# A nanobody against the NlpC/P60 domain of Haemophilus influenzae

The starting design is a 122-residue nanobody set against the NlpC/P60 domain of a probable endopeptidase, the NlpC homolog of Haemophilus influenzae.

Target sequence: LMGDKALASVYNEWVGTRYRMGGTTKRGIDCSAFMQTTFSEVFGIELPRSTAEQRHLGRKINKSELKKGDLVFFRKNNHVGVYIGNNQFMHASTGQGVTISSLDEKYWARTYTQSRRIM

Starting design: EVQLVESGGGLVQPGGSLTLSCAASGFTFSVFRMAWYRQAPGKKRELVAGISRGGSTKYADSVKGRFTISRDNAKNSVYLQMNSLRAEDTAVYYCAAALGGRGRSGSVGGYWGQGTLVTVSS

This is the structural model for those sequences.
């Protein structure tokens, strides 16, 4: 189980933290900063700060080949999360803060851009 | 396929120097924390040195001032310069990557090389 306990632990610590553009703390965090926190604490990977930088990392992965730990991008590469299996991803949502959402949900399916594998 | 391949080990006299190299492939090297570990016969594997993406370093107390870790992201390589070698530095040295998040249970165990033997003996 690659990183499952650590992913759940990060989620439990951060769930509900409000979205804040430019934010990096429990008082507010943005999508790419939450990816930095998650990847550092779960995988030992030090992602760059911005979504614009993160969208170029690793190699492109087809949606059908997603595995836990793949980055998933939405809204023309302006939003990022991490795939956690079962068509779900963990992210800091602008509307809900840190949460888990489904790739099957109409909004996320419609705005899906690409996925990237660093590992 | 992820690979970490160590080289540069050998026999050296006390007080001598060696440079170990680790060539990495199969992953996005530049964003990974990298480390050297060692394991002496009959002992547990121990951290020797670590290096962050940005070049910040950490060393075991036993090697501070004698060993230097460095990385070259363009060559996907990490190095360990070992100076003033002592008999107690004799061990198999391992390159490691992606050792999971500090302090979180269930973090990934990372990628490991097969090791290179360093023997410090008269």

Every structure and binding change here comes from computation, not measurement. Numbering is sequential along each chain and follows no antibody scheme.

CDR1 and CDR2 address target loops. The binder's V31 and F32 rest against target I45, while its R33 forms a salt bridge with target E46 and its R53 hydrogen-bonds to that same residue. CDR3 reaches the target's helices, where binder R104 pairs with the acidic E13 and E41. Each mutant is compared with its parent, the best design so far.

## CDR3 and the target's helices

Take G to S at position 103, V to L at position 108 and G to Y at position 110. Neither glycine has a steady contact, while V108 lies against target M2 and F43 and bonds to the backbone of V42. Is this mutant predicted to be affinity-enhancing, affinity-reducing or neutral?

Result: Affinity-reducing, by prediction, so the parent stays. No reliable pose emerges. Leucine may fit poorly where valine sits in this parent, but the three substitutions cannot be separated.

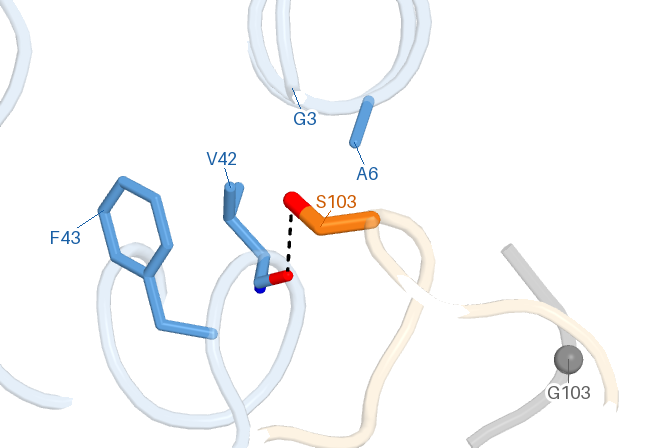
G to S at position 103, parent overlaid on the mutant pose, with the old residue gray, the new orange, and target G3, A6, V42 and F43 blue. Each close-up shows one of several predicted models, with close polar atoms joined by dashes; only those that persist from model to model count as bonds in the text.

Now combine A to P at position 98, G to S at position 103 and G to Y at position 110. A98 only grazes target F43 and G44, and the glycines have no steady partners. Might this mutant be expected to bind more poorly?

Result: No; it should bind far better, and it becomes the parent. S103 hydrogen-bonds to the backbone of target V42, and Y110 lies against target M2 and M119 while bonding to the backbone of F43. The pose shifts: binder L99 meets target M2, and binder R102 reaches target A6 and takes over S9 from binder R104. The new side chains plausibly anchor CDR3, though none can be credited alone.

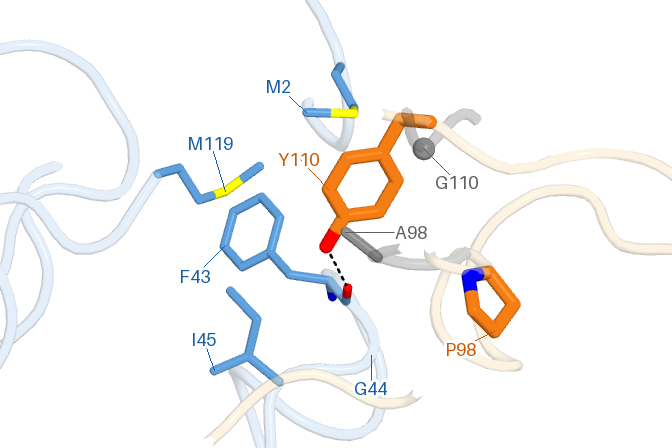
G to Y at position 110 and A to P at position 98, with target M2, F43, G44, I45 and M119.

In this parent, S107 has no lasting contact with the target. If S to D at position 107 were made, would binding suffer?

Result: No, predicted binding would hold steady, and the parent is kept. Aspartate finds no partner either, which may explain the tolerance. Elsewhere, binder T28 gains contact with target I118, and binder R102 loses its bond to the backbone of target S9.

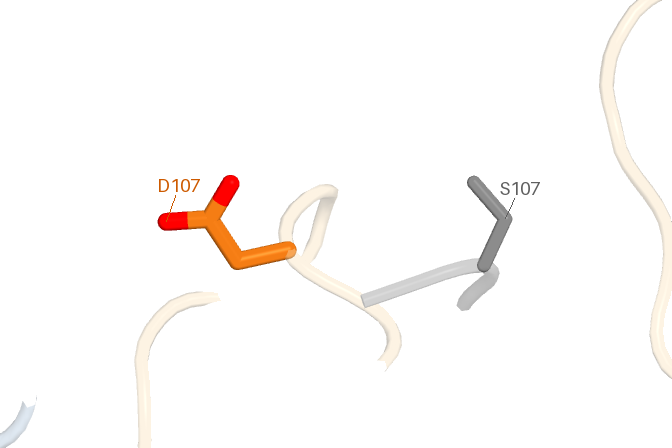
S to D at position 107, parent overlaid on the mutant pose, with no target residue close enough to draw.

Consider L to F at position 99, R to I at position 102 and S to H at position 103. L99 touches target M2, and S103 bonds to target V42. R102 lies along target A6, S9 and V10 and forms salt bridges with E13 and E41. Does this combination reduce binding?

Result: Yes, predicted binding falls sharply. In a shifted pose, F99 only brushes target G44, I102 holds nothing steadily, and H103 rests on target E41. Losing the positive charge beside the glutamates is a likely cost, although the other substitutions may contribute.

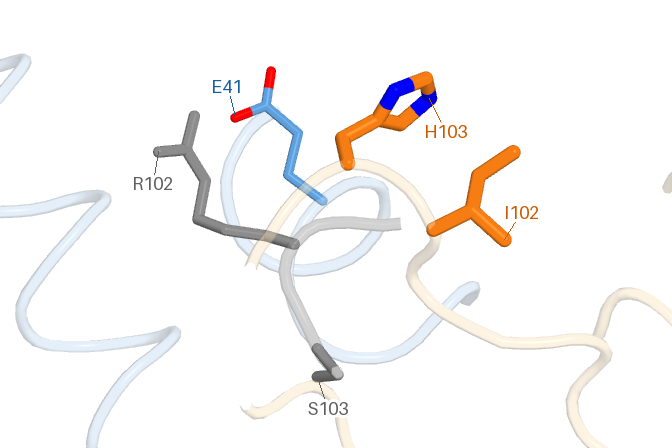
R to I at position 102 and S to H at position 103, parent overlaid on the mutant pose, with target E41.

## CDR1 beside target I45

Binder V31 sits against target I45 and shares a backbone hydrogen bond with E46. How would you classify V to L at position 31: affinity-enhancing, affinity-reducing or neutral?

Result: Strongly affinity-reducing in the model. L31 keeps the backbone bond but leaves I45. Its neighbours lose packing too, F32 against target I118 and R33 against target G44 and E46. Leucine branches farther from the backbone than valine, so shape probably matters here as well as hydrophobicity.

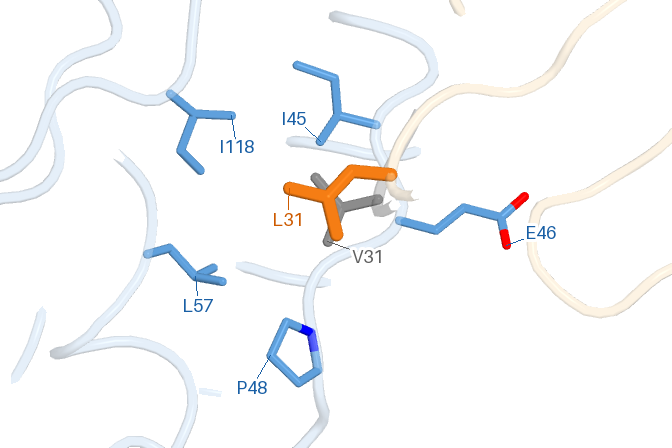
V to L at position 31, with target I45, E46, P48, L57 and I118.

## The later stretch of CDR3

Since the parent's pose shifted, V108 has had no steady target contact. Might V to L at position 108, on its own, be expected to weaken binding?

Result: No; it should bind slightly better, and L108 is carried forward. Leucine makes no steady contact either, so the contacts do not explain the small gain. Notice that this substitution was also in the first mutant, with different companions and a different parent.

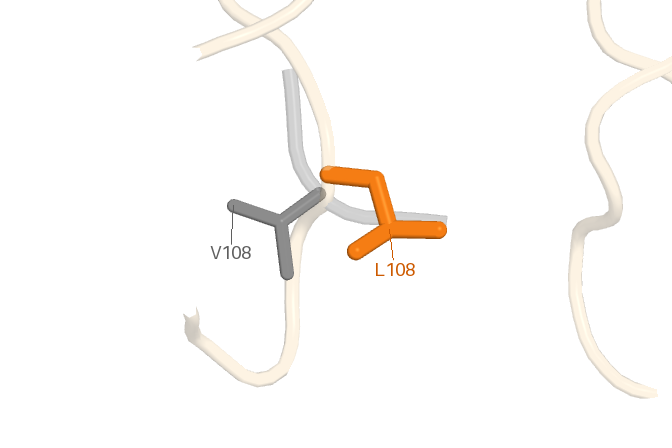
V to L at position 108, with no target residue near enough to show.

S107 still lacks a target partner, but now has leucine next door. If S to D at position 107 were made here, would binding suffer?

Result: Yes, predicted binding would suffer. D107 remains unengaged, while target M119 trades binder Y110 for Y111 and binder T28 meets target I118. These shifts offer no clear cause, but a substitution that is neutral in one parent evidently need not be in another.

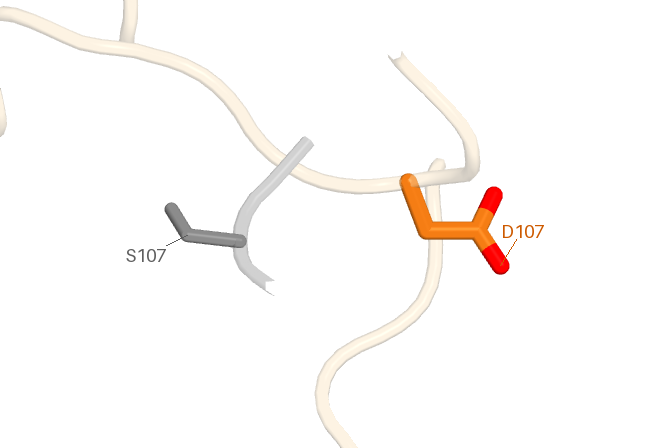
S to D at position 107, parent overlaid on the mutant pose, with no target residue within drawing range.

## Around target residues 41 to 46

Take F to L at position 32, G to F at position 100 and Y to W at position 110. F32 contacts target I45 and I118, G100 pairs with the backbone of target V42, and Y110 engages target F43 and M119. Do these substitutions reduce binding?

Result: Yes, the predicted loss is large, and no dependable pose is found. Added bulk at 100 or 110 could disturb the hydrogen bonds to the target's backbone, and leucine may cover less than F32 does.

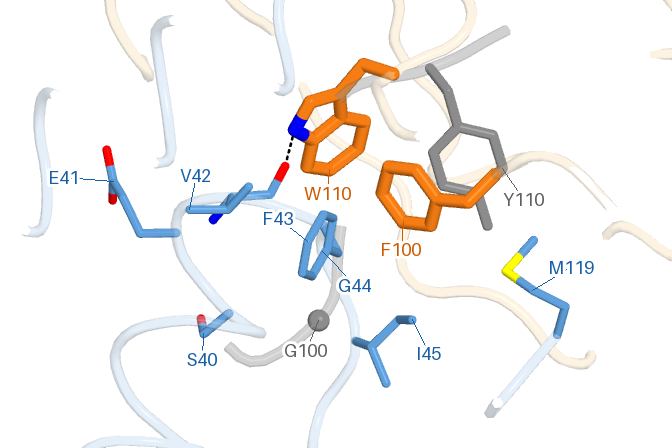
Y to W at position 110 and G to F at position 100, parent overlaid on the mutant pose, with target S40 through I45 and M119.

Binder G101 meets target E41 through a backbone hydrogen bond alone. Would you call G to F at position 101 affinity-enhancing, affinity-reducing or neutral?

Result: Affinity-enhancing, as computed, and this mutant becomes the parent. F101 retains the bond and adds packing against E41. Glutamate has a nonpolar stretch beneath its charged tip, and the ring may profit from covering it.

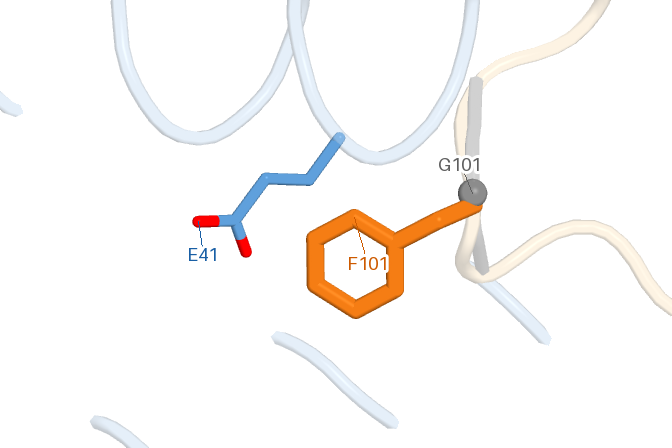
G to F at position 101, with target E41.

The adjacent G100 likewise makes a backbone bond, to target V42. Might G to L at position 100 be expected to give poorer binding?

Result: Yes, far poorer binding is expected, and the mutant cannot be placed with confidence. This position may lack room for a large side chain, or need a backbone shape that favors glycine. Either reading also fits the earlier mutant carrying F100.

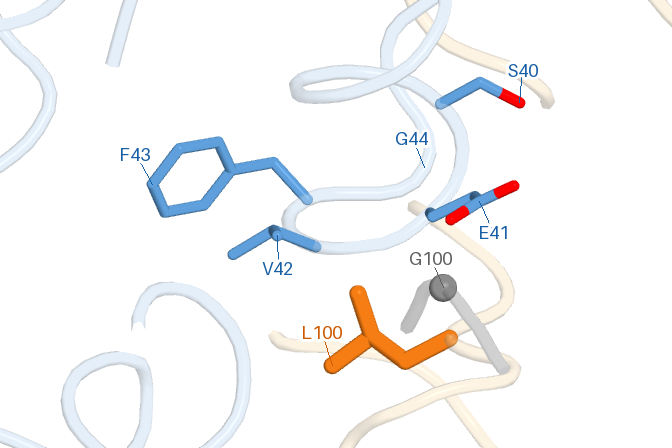
G to L at position 100, with target S40, E41, V42, F43 and G44.

Next come R to N at position 53, L to E at position 99 and Y to H at position 111. R53 hydrogen-bonds to target E46, L99 leans on target M2, and Y111 skims target M119. If all three were made, would binding suffer?

Result: Yes, modelled binding would suffer badly, with no trustworthy pose to inspect. Asparagine lacks arginine's reach, and glutamate would bring charge to a nonpolar contact, but the blame cannot be apportioned.

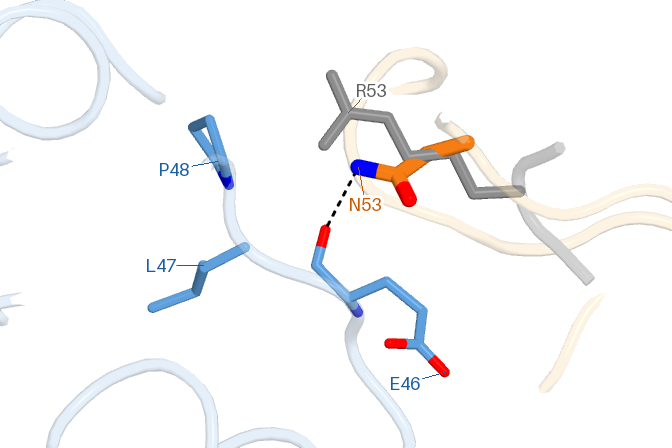
R to N at position 53, with target E46, L47 and P48.

Binder S103 hydrogen-bonds to the backbone of target V42. Does S to T at position 103, which adds only a methyl group, reduce binding?

Result: Yes, it greatly reduces predicted binding. T103 keeps the bond, but binder Y110 loses its own to the backbone of target F43. The methyl may nudge the loop out of place, though the visible change is small for so large a loss.

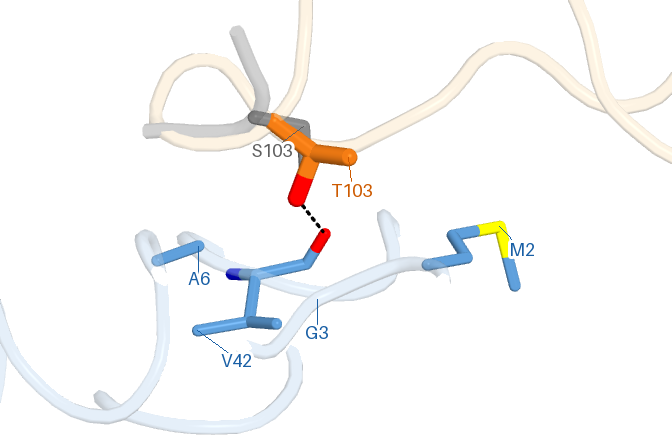
S to T at position 103, with target M2, G3, A6 and V42.

Consider V to I at position 31, L to F at position 99 and Y to G at position 110. V31 touches target I45, L99 touches target M2, and Y110 spans target M2, F43 and M119. Is the mutant affinity-enhancing, affinity-reducing or neutral?

Result: Affinity-reducing, by prediction. I31, branched like valine, keeps target I45 and adds L57, and F99 reaches target M2, F43 and M119. G110, however, scarcely meets M2. Losing tyrosine's ring and hydrogen bond may outweigh the added packing.

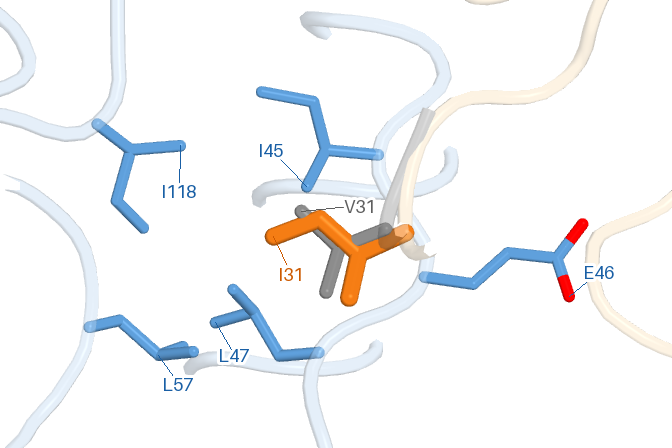
V to I at position 31, with target I45, E46, L47, L57 and I118.

## CDR3 at the acidic patch

Take P to M at position 98, F to V at position 101 and R to Y at position 102. P98 grazes target F43 and G44, F101 covers target E41, and R102 bridges target E13 and E41. Might this mutant be expected to bind more poorly?

Result: Yes, much poorer binding is expected, and no convincing pose appears. Tyrosine cannot replace the salt bridges, and losing proline's rigidity or the ring at 101 may add to the cost.

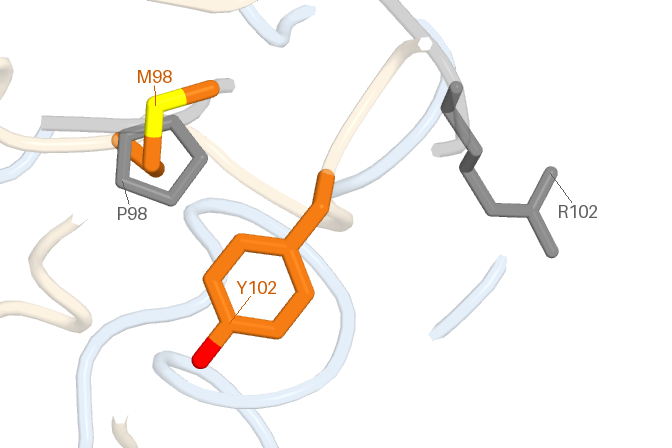
R to Y at position 102 and P to M at position 98, parent overlaid on the mutant pose, with no target residue close enough to draw.

Besides its salt bridges, R102 hydrogen-bonds to target S9 and lies against A6 and V10. If R to L at position 102 were made alone, would binding suffer?

Result: Yes, predicted binding would suffer severely, and the pose becomes uncertain. This mutant isolates the arginine. Leucine offers hydrocarbon without charge or side-chain hydrogen bonds, which suggests that this patch needs a long, positive partner.

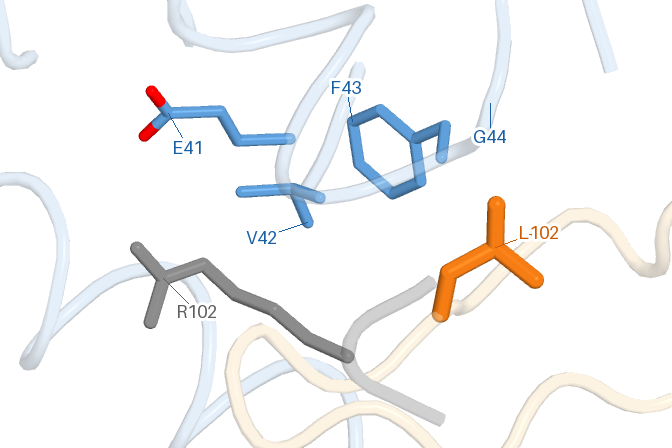
R to L at position 102, parent overlaid on the mutant pose, with target E41, V42, F43 and G44.

Now combine F to Y at position 32, R to L at position 102 and R to P at position 104. F32 rests on target I45 and I118, R102 holds the acidic patch, and R104 has no steady partner. Does this set reduce binding?

Result: Yes, computed binding drops steeply, again without a reliable pose. The loss of R102 could suffice, so we learn little about Y32 or P104.

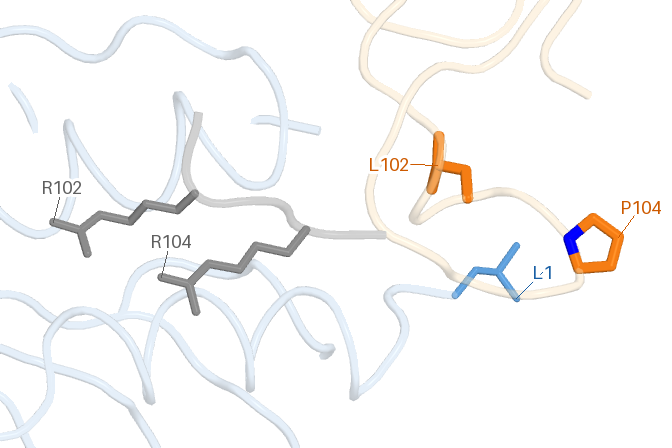
R to L at position 102 and R to P at position 104, parent overlaid on the mutant pose, with target L1.

## The whole interface

The best design carries A to P at position 98, G to F at position 101, G to S at position 103, V to L at position 108 and G to Y at position 110. It is predicted to bind far better than the start, and its interface is modelled with confidence.

Final design: EVQLVESGGGLVQPGGSLTLSCAASGFTFSVFRMAWYRQAPGKKRELVAGISRGGSTKYADSVKGRFTISRDNAKNSVYLQMNSLRAEDTAVYYCAAPLGFRSRSGSLGYYWGQGTLVTVSS

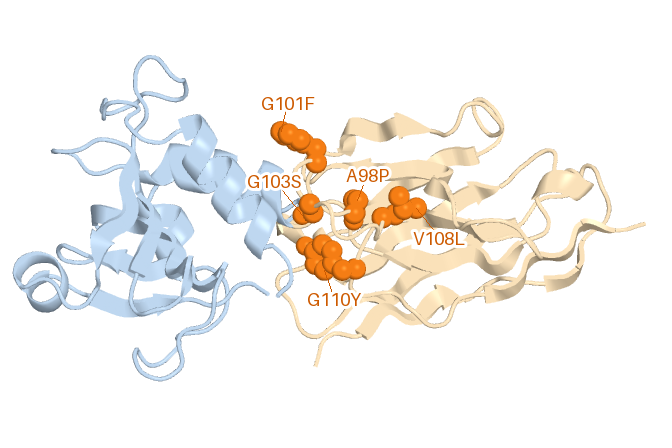
The final complex, with the target pale blue, the binder pale orange, and side chains that differ from the start as orange spheres.

So what does this target want from a binder? In CDR3, the predictions favor arginine at 102 against target E13 and E41, and phenylalanine at 101 over E41. They favor glycine at 100 and serine at 103 along the backbone of target V42, with leucine at 99 on target M2 and tyrosine at 110 reaching target M2, F43 and M119. In the other loops, they favor keeping V31 and F32 on target I45, and R33 and R53 on target E46. Support is firmest for binder positions 31 and 100 to 103, each tested alone.

The predictions argue against an uncharged replacement at 102, bulk at 100, even an extra methyl at 103, and leucine at 31, while aspartate at 107 is neutral at best. They favor added packing where it leaves the existing backbone hydrogen bonds and salt bridges intact.